The binder covers a mixed surface on a lipocalin/cytosolic fatty-acid binding domain-containing protein from Pteromalinae: strands and a short helical stretch bearing nonpolar side chains, bordered by loops with polar and charged ones. The binder is a 65-residue minibinder with two helices.

Target: MSRCRRITLVALAALATCSIVCEAQTANFEGTKIVDLNQFVGDWYIVASTPASGTSVNKCGHFVVKKLSENTFAMKYTAVSHKRNSPVVFNANGTVGDDVTETWQLEGSTKFIGPIKQIIIEGNYDSYLATVLSGEKTANFANHRIAMIWSRDKRLSSFVVDKLKRKLSQYANKKDIFTIDQSSC

Starting binder: PSKKEEKKIAKILIAMALLEAAIEEFKKLIKELKSGKMSSKEVIKELKEFIRQAEDMFELMFGDD

Modelled complex:
């Protein structure tokens, strides 16, 4: 993490360009240096996400986040399986880390996934988050990432969604960030 | 490697971890069956749930391709 890379960016670009990149880094730094767990708790709907296949995207993606301690939380993910048309449920414990990161540990029979890191790229805890996940067990040989748009409401304006998809495109192919159906939930 | 190849590598690594977890789950179920803590019907139910959860997680992480 770097709050501002002014020296490096001046070597690569004009001061105006450095100021623009620094402002983006500063906004993330000032608003999200450490995940604010008191504001992260509660209900979140997943309104857009990777991974998507050409044939299936689960619908009704939903997280409930509950604070456990000053820096730990429990979360429950629920959705409706596209293939089975029946519930998908996962439970995890999370720990707030540095630089707007979280580390998730899945419980039960899915704990084989290992640690998952979430990075919050942009957000307003009262409205939406744009996040990136990476599987810890894939770190040595793969840069596979899952991008998600979280929303307090089941509906988030297409203007906001498109803006967040563009920001997430630095981390995942924009064409792979599909809208998640929340309408029949 | 391309993003497509990195996804493929990640799938293989996670599948290997799943197999390791399945071995440990299998050992646990054998012990519980031998001790009488579980019936064969309960073992089958646990195996079905294990597979279902693993499939759901794979689909969540990588999609259905």
């Amino acid at each position: 993490m770097s709050r501002c890379r002014r020296i490096t960016l001046v070597a690569l670009a004009a001061l105006a360009t450095c100021s623009i990149v620094c402002e983006a880094q500063t906004a993330n730094f000032e608003g999200t240096k450490i995940v604010d767990l008191n504001q992260f708790v509660g209900d979140w709907y997943i309104v857009a996400s990777t991974p998507a296949s050409g044939t299936s995207v689960n619908k009704c993606g939903h997280f409930v986040v509950k604070k456990l301690s000053e820096n730990t939380f429990a979360m429950k993910y629920t959705a409706v399986s596209h293939k089975r048309n029946s519930p998908v449920v996962f439970n995890a414990n999370g720990t707030v880390g540095d630089d707007v990161t979280e580390t998730w540990q899945l419980e039960g029979s899915t704990k084989f996934i290992g640690p998952i890191k979430q990075i919050i790229i942009e957000g307003n805890y009262d409205s939406y988050l744009a996040t990136v996940l990476s599987g810890e067990k894939t770190a040595n040989f793969a840069n596979h990432r899952i991008a998600m748009i979280w929303s307090r409401d089941k509906r988030l304006s297409s203007f906001v969604v498109d803006k967040l998809k563009r920001k997430l495109s630095q981390y995942a192919n924009k064409k792979d960030i599909f809208t998640i159906d929340q309408s029949s939930c | 490697p391309s993003k497509k190849e990195e996804k493929k590598i990640a799938k293989i690594l996670i599948a290997m971890a799943l197999l390791e977890a399945a071995i440990e789950e299998f050992k646990k179920l054998i012990k519980e069956l031998k001790s009488g803590k579980m019936s064969s019907k309960e073992v089958i139910k646990e195996l079905k749930e294990f597979i279902r959860q693993a499939e759901d997680m794979f689909e969540l992480m990588f999609g259905d391709d």

All structures are computed, and each outcome is read from how a structure prediction model scores the interface, with nothing measured. Substitutions are always in the binder, and each mutant is built on and compared with the incumbent, the best design so far.

## Ile14 and Met57

Problem: What happens with Ile14 to Met and Met57 to Tyr?

Solution: Predicted affinity falls sharply, and the model cannot place the mutant reliably. Ile14, on the first helix, had rested against the target's Phe112. Met57, on the second, lay among the target's Phe90, Leu106, Thr110 and Ile113. A rigid ring may fit there less well than a flexible chain, though either substitution could be responsible.

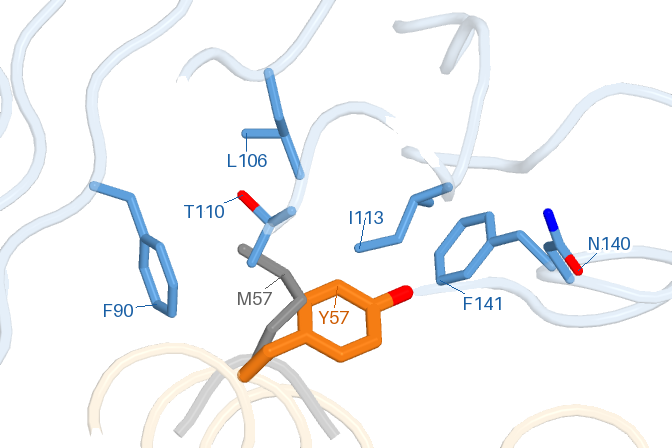
Met57 to Tyr near the target's Phe90, Leu106 and Ile113, with the old side chain gray, the new one orange and target residues blue. Here and below, any dashes link polar atoms that lie close in one sampled model; the text goes by what most predictions agree on, which may be fewer bonds.

## Ile14 and Leu60

Problem: How does Ile14 to Thr with Leu60 to Phe fare?

Solution: It is superior by the score and becomes the incumbent. Thr14 still meets the target's Phe112. On the second helix, Phe60 keeps leucine's contacts with the target's Tyr77 and Phe90 and also reaches Leu133 and Ile146. Fuller packing against this aromatic patch is a plausible reason, although the substitutions arrive together.

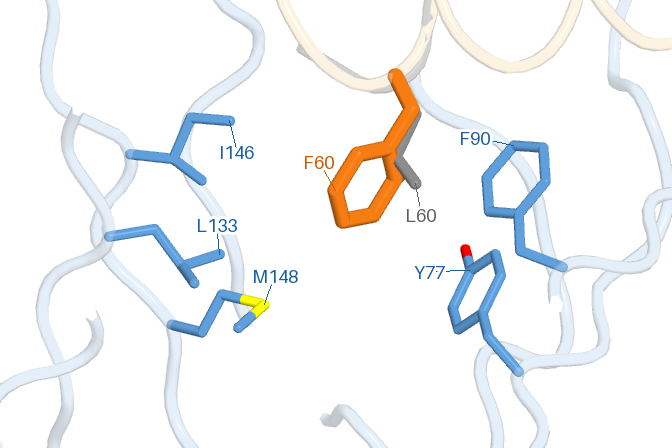
Leu60 to Phe beside the target's Tyr77, Phe90, Leu133 and Ile146.

## Ala10, Met57 and Asp64

Problem: What about Ala10 to His, Met57 to Gln and Asp64 to Ser?

Solution: Predicted affinity drops steeply, with no dependable binding mode. Ala10 had touched the target's Phe141, and Asp64, in the binder's tail, had hydrogen-bonded to the target's His82. Glutamine resembles methionine in length, but its polar amide probably suits the largely nonpolar surroundings of position 57 poorly. The other substitutions may contribute.

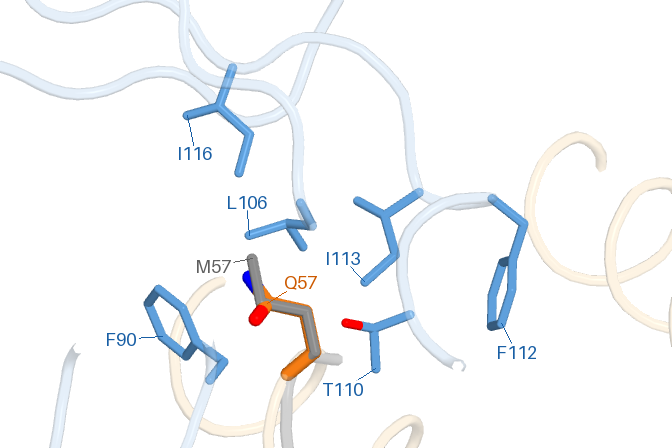
Met57 to Gln among the target's Phe90, Leu106, Phe112 and Ile113.

## Leu18 and Asp64

Problem: Where do Leu18 to Val and Asp64 to Glu lead?

Solution: The mutant is inferior by the score. Val18 still touches the target's Phe112, though with a shorter side chain. Glu64 gives up the hydrogen bond to the target's His82 but forms a salt bridge with Lys83 and backbone hydrogen bonds with Ser53 and Ser56. These contacts do not readily explain the decline.

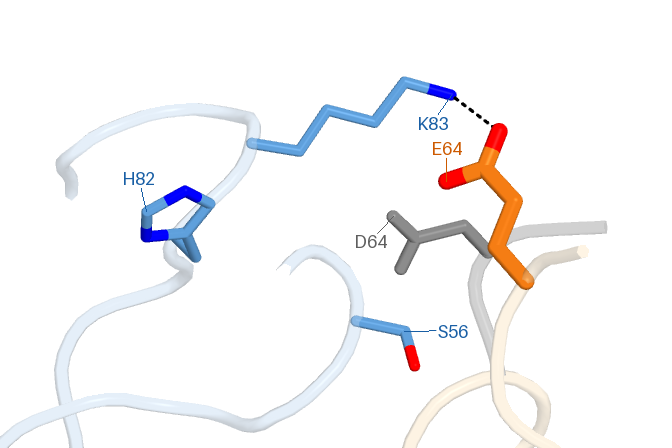
Asp64 to Glu near the target's Ser56, His82 and Lys83.

## Met61

Problem: What does Met61 to Val do alone?

Solution: Predicted affinity rises, and Val61 is carried forward. Near the end of the second helix, it loses methionine's contact with the target's Ile116 but keeps Ile113, Phe141, Ile146 and the backbone hydrogen bond to His144. A compact side chain may settle more easily here. The binder's Asp64 also gains a hydrogen bond to the target's Ser56.

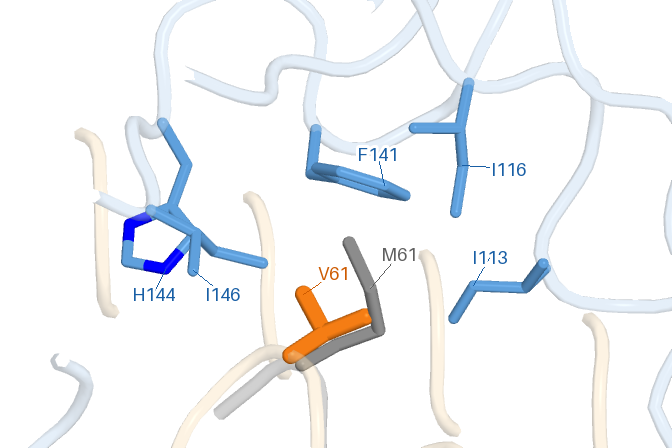
Met61 to Val beside the target's Ile113, Phe141, His144 and Ile146.

## Asp56 and Phe60

Problem: How do Asp56 to Glu and Phe60 to Val compare?

Solution: They are far inferior by the score, leaving the binder's placement uncertain. Asp56 had formed a salt bridge with the target's Arg84 and lain against Val88 and Phe90. Glutamate keeps the charge but extends it, while valine probably cannot fill the space Phe60 occupied against the target's Tyr77 and Phe90.

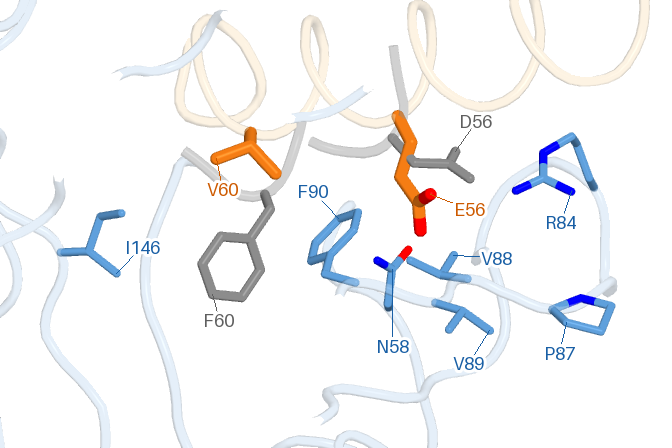
Phe60 to Val and Asp56 to Glu, laid onto the earlier pose, near the target's Arg84, Val88 and Phe90.

## Lys7, Leu18, Phe50 and Glu59

Problem: What follows from Lys7 to Phe, Leu18 to Met, Phe50 to Tyr and Glu59 to Asn?

Solution: Predicted affinity rises, making this the incumbent. Phe7, Met18 and Tyr50 keep their predecessors' target partners: His144, Phe112 and Ser109, respectively. The binder's Phe58 now meets Phe112 too, while positions 59 and 64 lose their salt bridges to the target's Lys83. Improved packing may outweigh those losses, but no single substitution can take the credit.

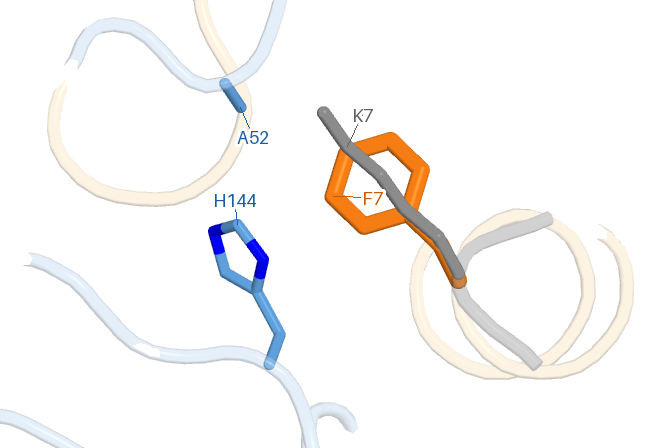
Lys7 to Phe near the target's Ala52 and His144.

## Pro1

Problem: Does Pro1 to Met change anything?

Solution: Predicted affinity is essentially unchanged, so the incumbent stays. Neither residue, at the binder's very tip, makes lasting contact with the target.

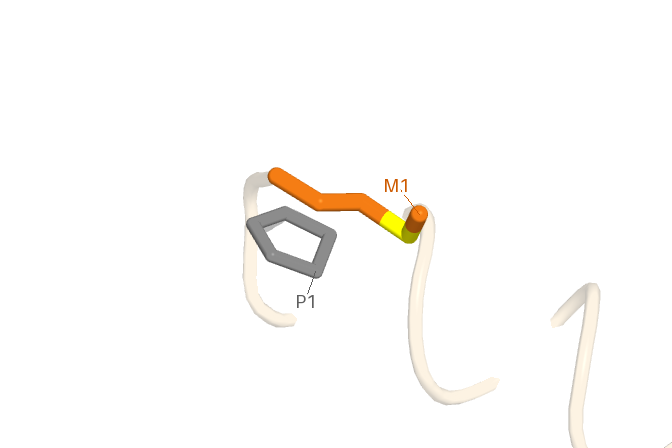
Pro1 to Met, with no target residue close enough to draw.

## Pro1, Lys11 and Ala54

Problem: What if Pro1 to Met comes with Lys11 to Arg and Ala54 to Ser?

Solution: The mutant is about level by the score and is not kept. Positions 1 and 11 remain out of steady contact. Ser54 preserves alanine's contact with the target's Phe112 and adds a hydrogen bond to the backbone of Ser109, perhaps only repaying the cost of taking a hydroxyl out of water.

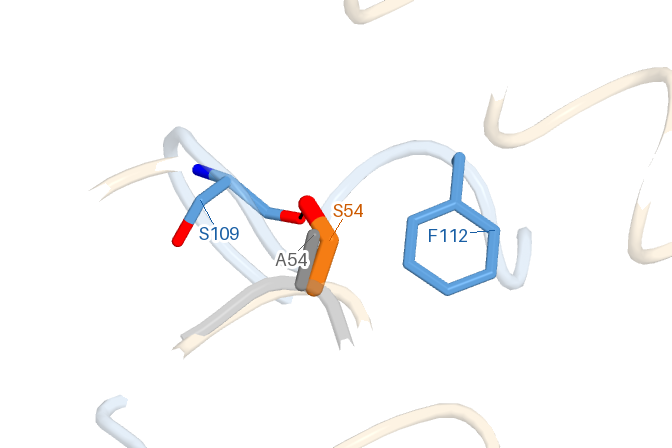
Ala54 to Ser beside the target's Ser109 and Phe112.

## Leu13, Ala17 and Phe60

Problem: What comes of Leu13 to Lys, Ala17 to Gln and Phe60 to Val?

Solution: Predicted affinity falls a long way, and no reliable complex emerges. Leu13 had lain against the target's Asn140, with a backbone hydrogen bond, while Ala17 only grazed Phe112 and Asn140. Valine at 60 has now appeared in two unplaced mutants, suggesting it is too small, although it is never tested alone.

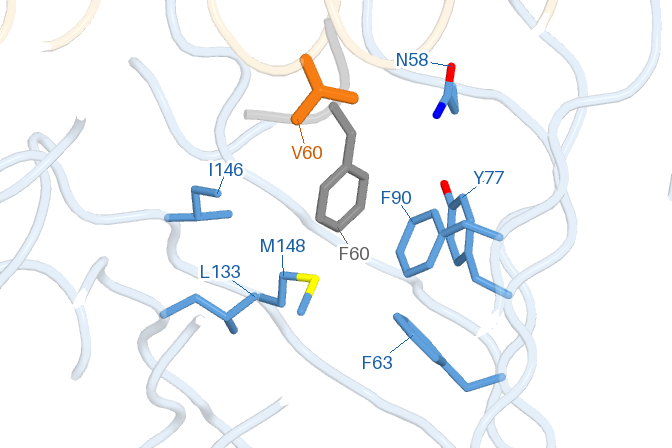
Phe60 to Val, laid onto the earlier pose, near the target's Tyr77, Phe90 and Leu133.

## Glu6, Ala21 and Leu33

Problem: How does the first helix respond to Glu6 to Gln, Ala21 to Ser and Leu33 to Glu?

Solution: This mutant is superior by the score and takes over as incumbent. Gln6 hydrogen-bonds to the target's Asn143 as glutamate did, position 21 still only brushes Phe112, and position 33 stays off the interface. The binder's Asp64 gains a backbone hydrogen bond to the target's Ser53, but otherwise the contacts offer little explanation.

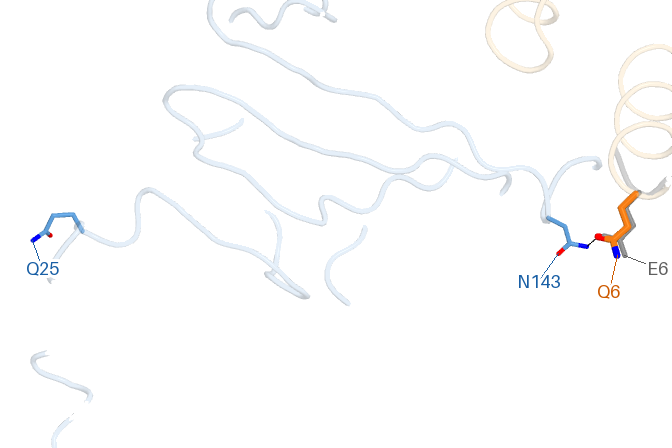
Glu6 to Gln near the target's Gln25 and Asn143.

## Gly63

Problem: What is the effect of Gly63 to Asp?

Solution: Predicted affinity falls sharply. Gly63, just past the second helix, had skimmed the target's Pro51 and Val57. Asp63 instead meets the target's Ser53 and Lys83 as the binder shifts, pulling Phe7 and Leu13 off the target's His144 and Asn140. The original arrangement probably depends on glycine's small size or backbone freedom.

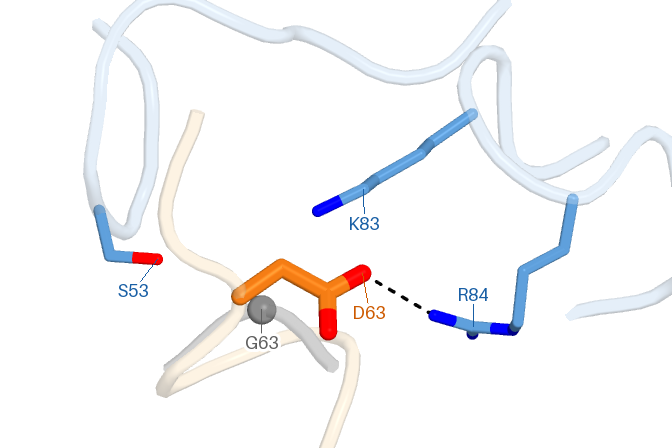
Gly63 to Asp, with the old binder laid onto the new pose, near the target's Ser53, Lys83 and Arg84.

## Phe60 and Phe62

Problem: What do Phe60 to Tyr and Phe62 to Leu produce?

Solution: The result is far inferior by the score. The binder moves: position 60 leaves the target's Tyr77 and Phe90 for Ala52, Ser53 and Asn58, and position 62 leaves Phe141 and His144 for Asn140. Tyrosine's hydroxyl may be unwelcome in the nonpolar site, or the ring lost at 62 may matter.

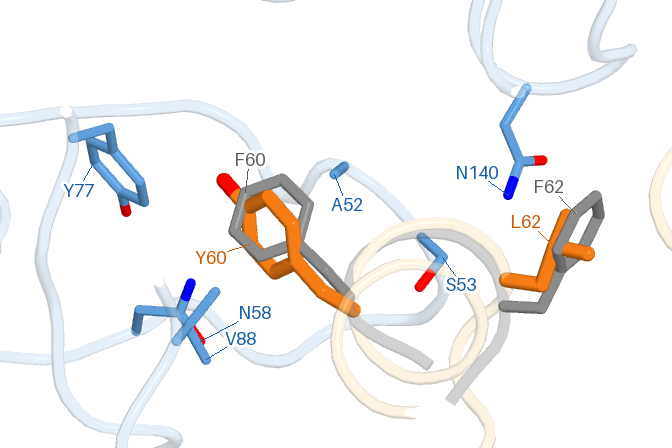
Phe60 to Tyr and Phe62 to Leu, with the old binder laid onto the new pose, near the target's Asn58, Tyr77 and Asn140.

## Phe58, Asn59 and Phe60

Problem: And Phe58 to Leu, Asn59 to Ser and Phe60 to Tyr?

Solution: Predicted affinity plunges, and the model finds no convincing placement. Phe58 had leaned on the target's Phe112, while Asn59 hardly met the target. Tyr60 is shared with the previous mutant, which strengthens the suspicion about its hydroxyl without proving it.

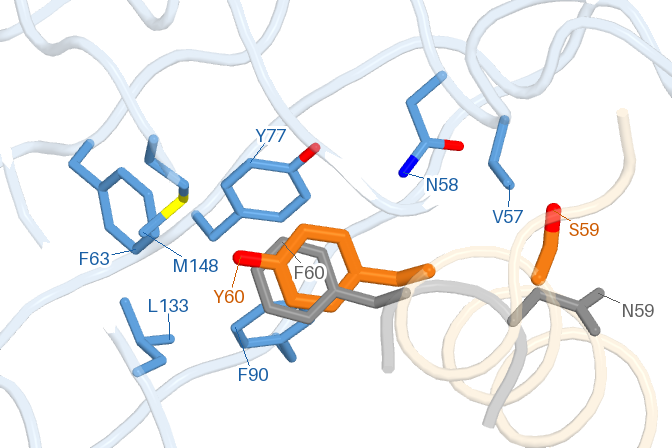
Phe60 to Tyr and Asn59 to Ser, laid onto the earlier pose, near the target's Val57, Tyr77 and Phe90.

## Leu13, Met18, Asp56 and Phe58

Problem: How do Leu13 to Tyr, Met18 to Leu, Asp56 to Trp and Phe58 to Val fare together?

Solution: They are far inferior by the score, with no trustworthy pose. Leu13 had met the target's Asn140, and Met18 and Phe58 its Phe112. Tryptophan cannot reproduce Asp56's salt bridge to the target's Arg84, and valine offers Phe112 less surface. Either could contribute.

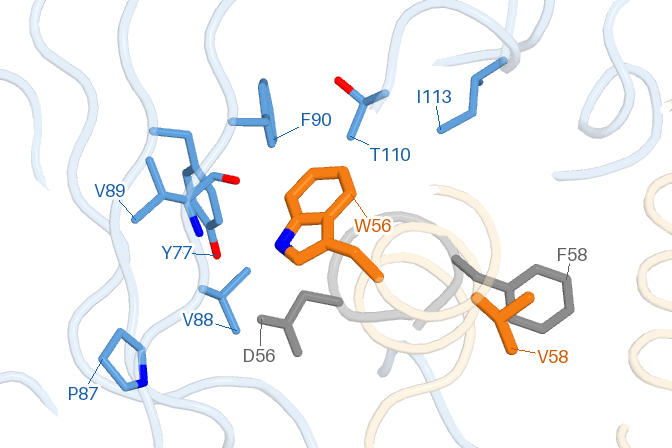
Asp56 to Trp and Phe58 to Val near the target's Val88, Phe90 and Ile113.

## Thr14, Ala17 and Tyr50

Problem: What results from Thr14 to Ser, Ala17 to Phe and Tyr50 to Trp?

Solution: Predicted affinity falls. Lacking threonine's methyl, Ser14 only grazes the target's Phe112. The larger Phe17 gains no firm contact, and Trp50 meets the target's Ser109 as before. The binder's Leu13 and Val61 also lose packing against the target's Asn140 and Ile146, suggesting a looser fit.

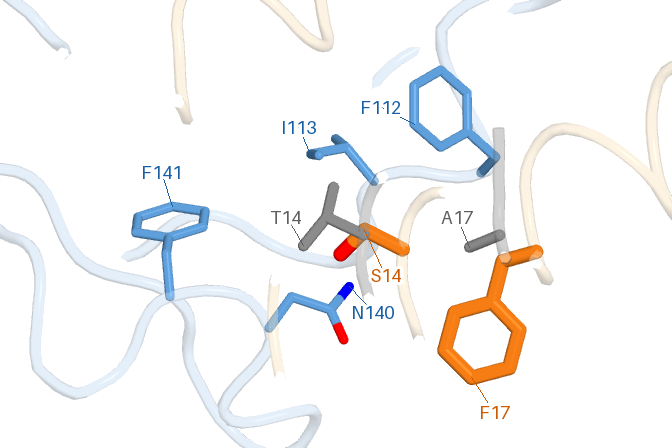
Thr14 to Ser and Ala17 to Phe near the target's Phe112, Ile113 and Asn140.

## Phe7, Asp56, Asn59 and Asp65

Problem: What about Phe7 to Tyr, Asp56 to Tyr, Asn59 to Asp and Asp65 to Glu?

Solution: Predicted affinity drops heavily. The binder shifts, and the salt bridge to the target's Arg84 passes from position 56 to Asp59. Position 7 trades the target's His144 for Ala142, and position 65 loses its faint contact with Lys83. Relocating the charge may pull the helix out of register.

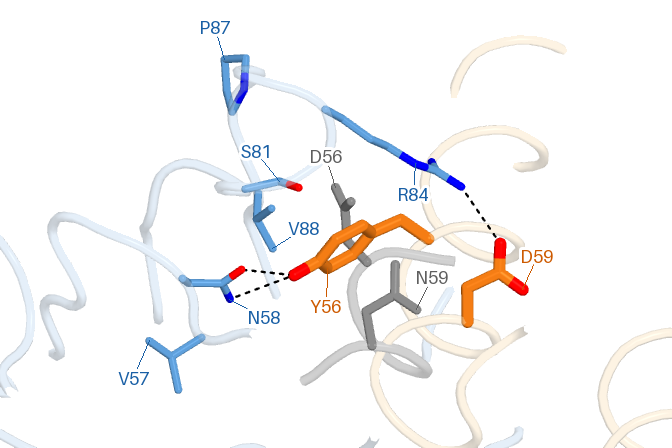
Asp56 to Tyr and Asn59 to Asp near the target's Asn58, Arg84 and Val88.

## Phe60

Problem: How does Phe60 to Met compare on its own?

Solution: It is inferior by the score, so Phe60 stays. Methionine still touches the target's Tyr77 and Phe90, but the binder's Val61 loses the target's Ile146. A flat, rigid ring probably fits this aromatic patch better than a flexible chain.

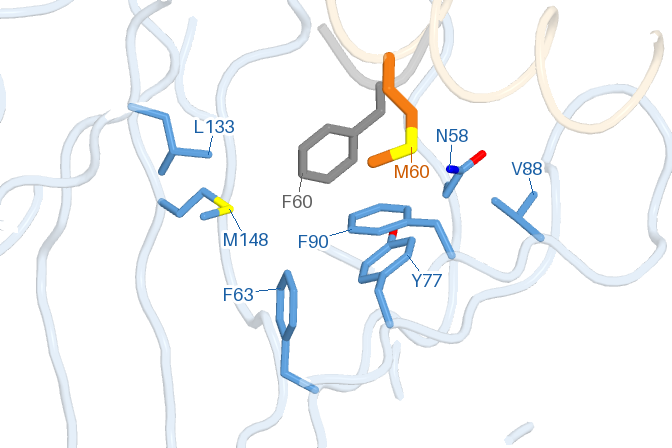
Phe60 to Met beside the target's Phe63, Tyr77 and Phe90.

## What this target wants

The best design is the incumbent established by Glu6 to Gln, Ala21 to Ser and Leu33 to Glu. It also carries Phe7, Thr14, Met18, Tyr50, Asn59, Phe60 and Val61. It is far superior to the start by the score, with a confidently predicted interface.

Final binder: PSKKEQFKIAKILTAMAMLESAIEEFKKLIKEEKSGKMSSKEVIKELKEYIRQAEDMFNFVFGDD

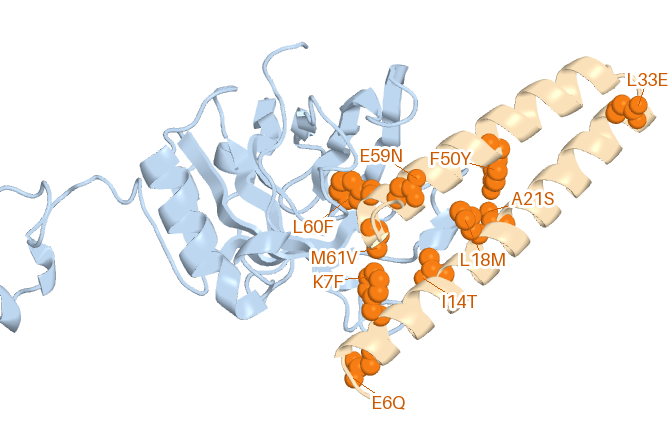
The final complex, target pale blue and binder pale orange, with side chains that differ from the start as orange spheres.

The predictions favor a nonpolar core on the binder's second helix: phenylalanine at 60 against the target's Tyr77 and Phe90, compact valine at 61 against Ile113, Phe141 and Ile146, and flexible methionine at 57. Glycine is preferred at 63. Single substitutions support the choices at 60, 61 and 63, while the rest come from combined changes.

Around that core, the favored design surrounds the target's Phe112 with Thr14, Met18, Ala54 and Phe58, sets Phe7 and Phe62 against the target's His144, and pairs Asp56 with the target's Arg84. The predictions argue against aspartate at 63 and methionine at 60 and, less directly, against valine or tyrosine at 60, glutamine or tyrosine at 57, and replacing Asp56. Extra polar contacts at the rim do not reliably raise predicted affinity, so preserve the central packing first.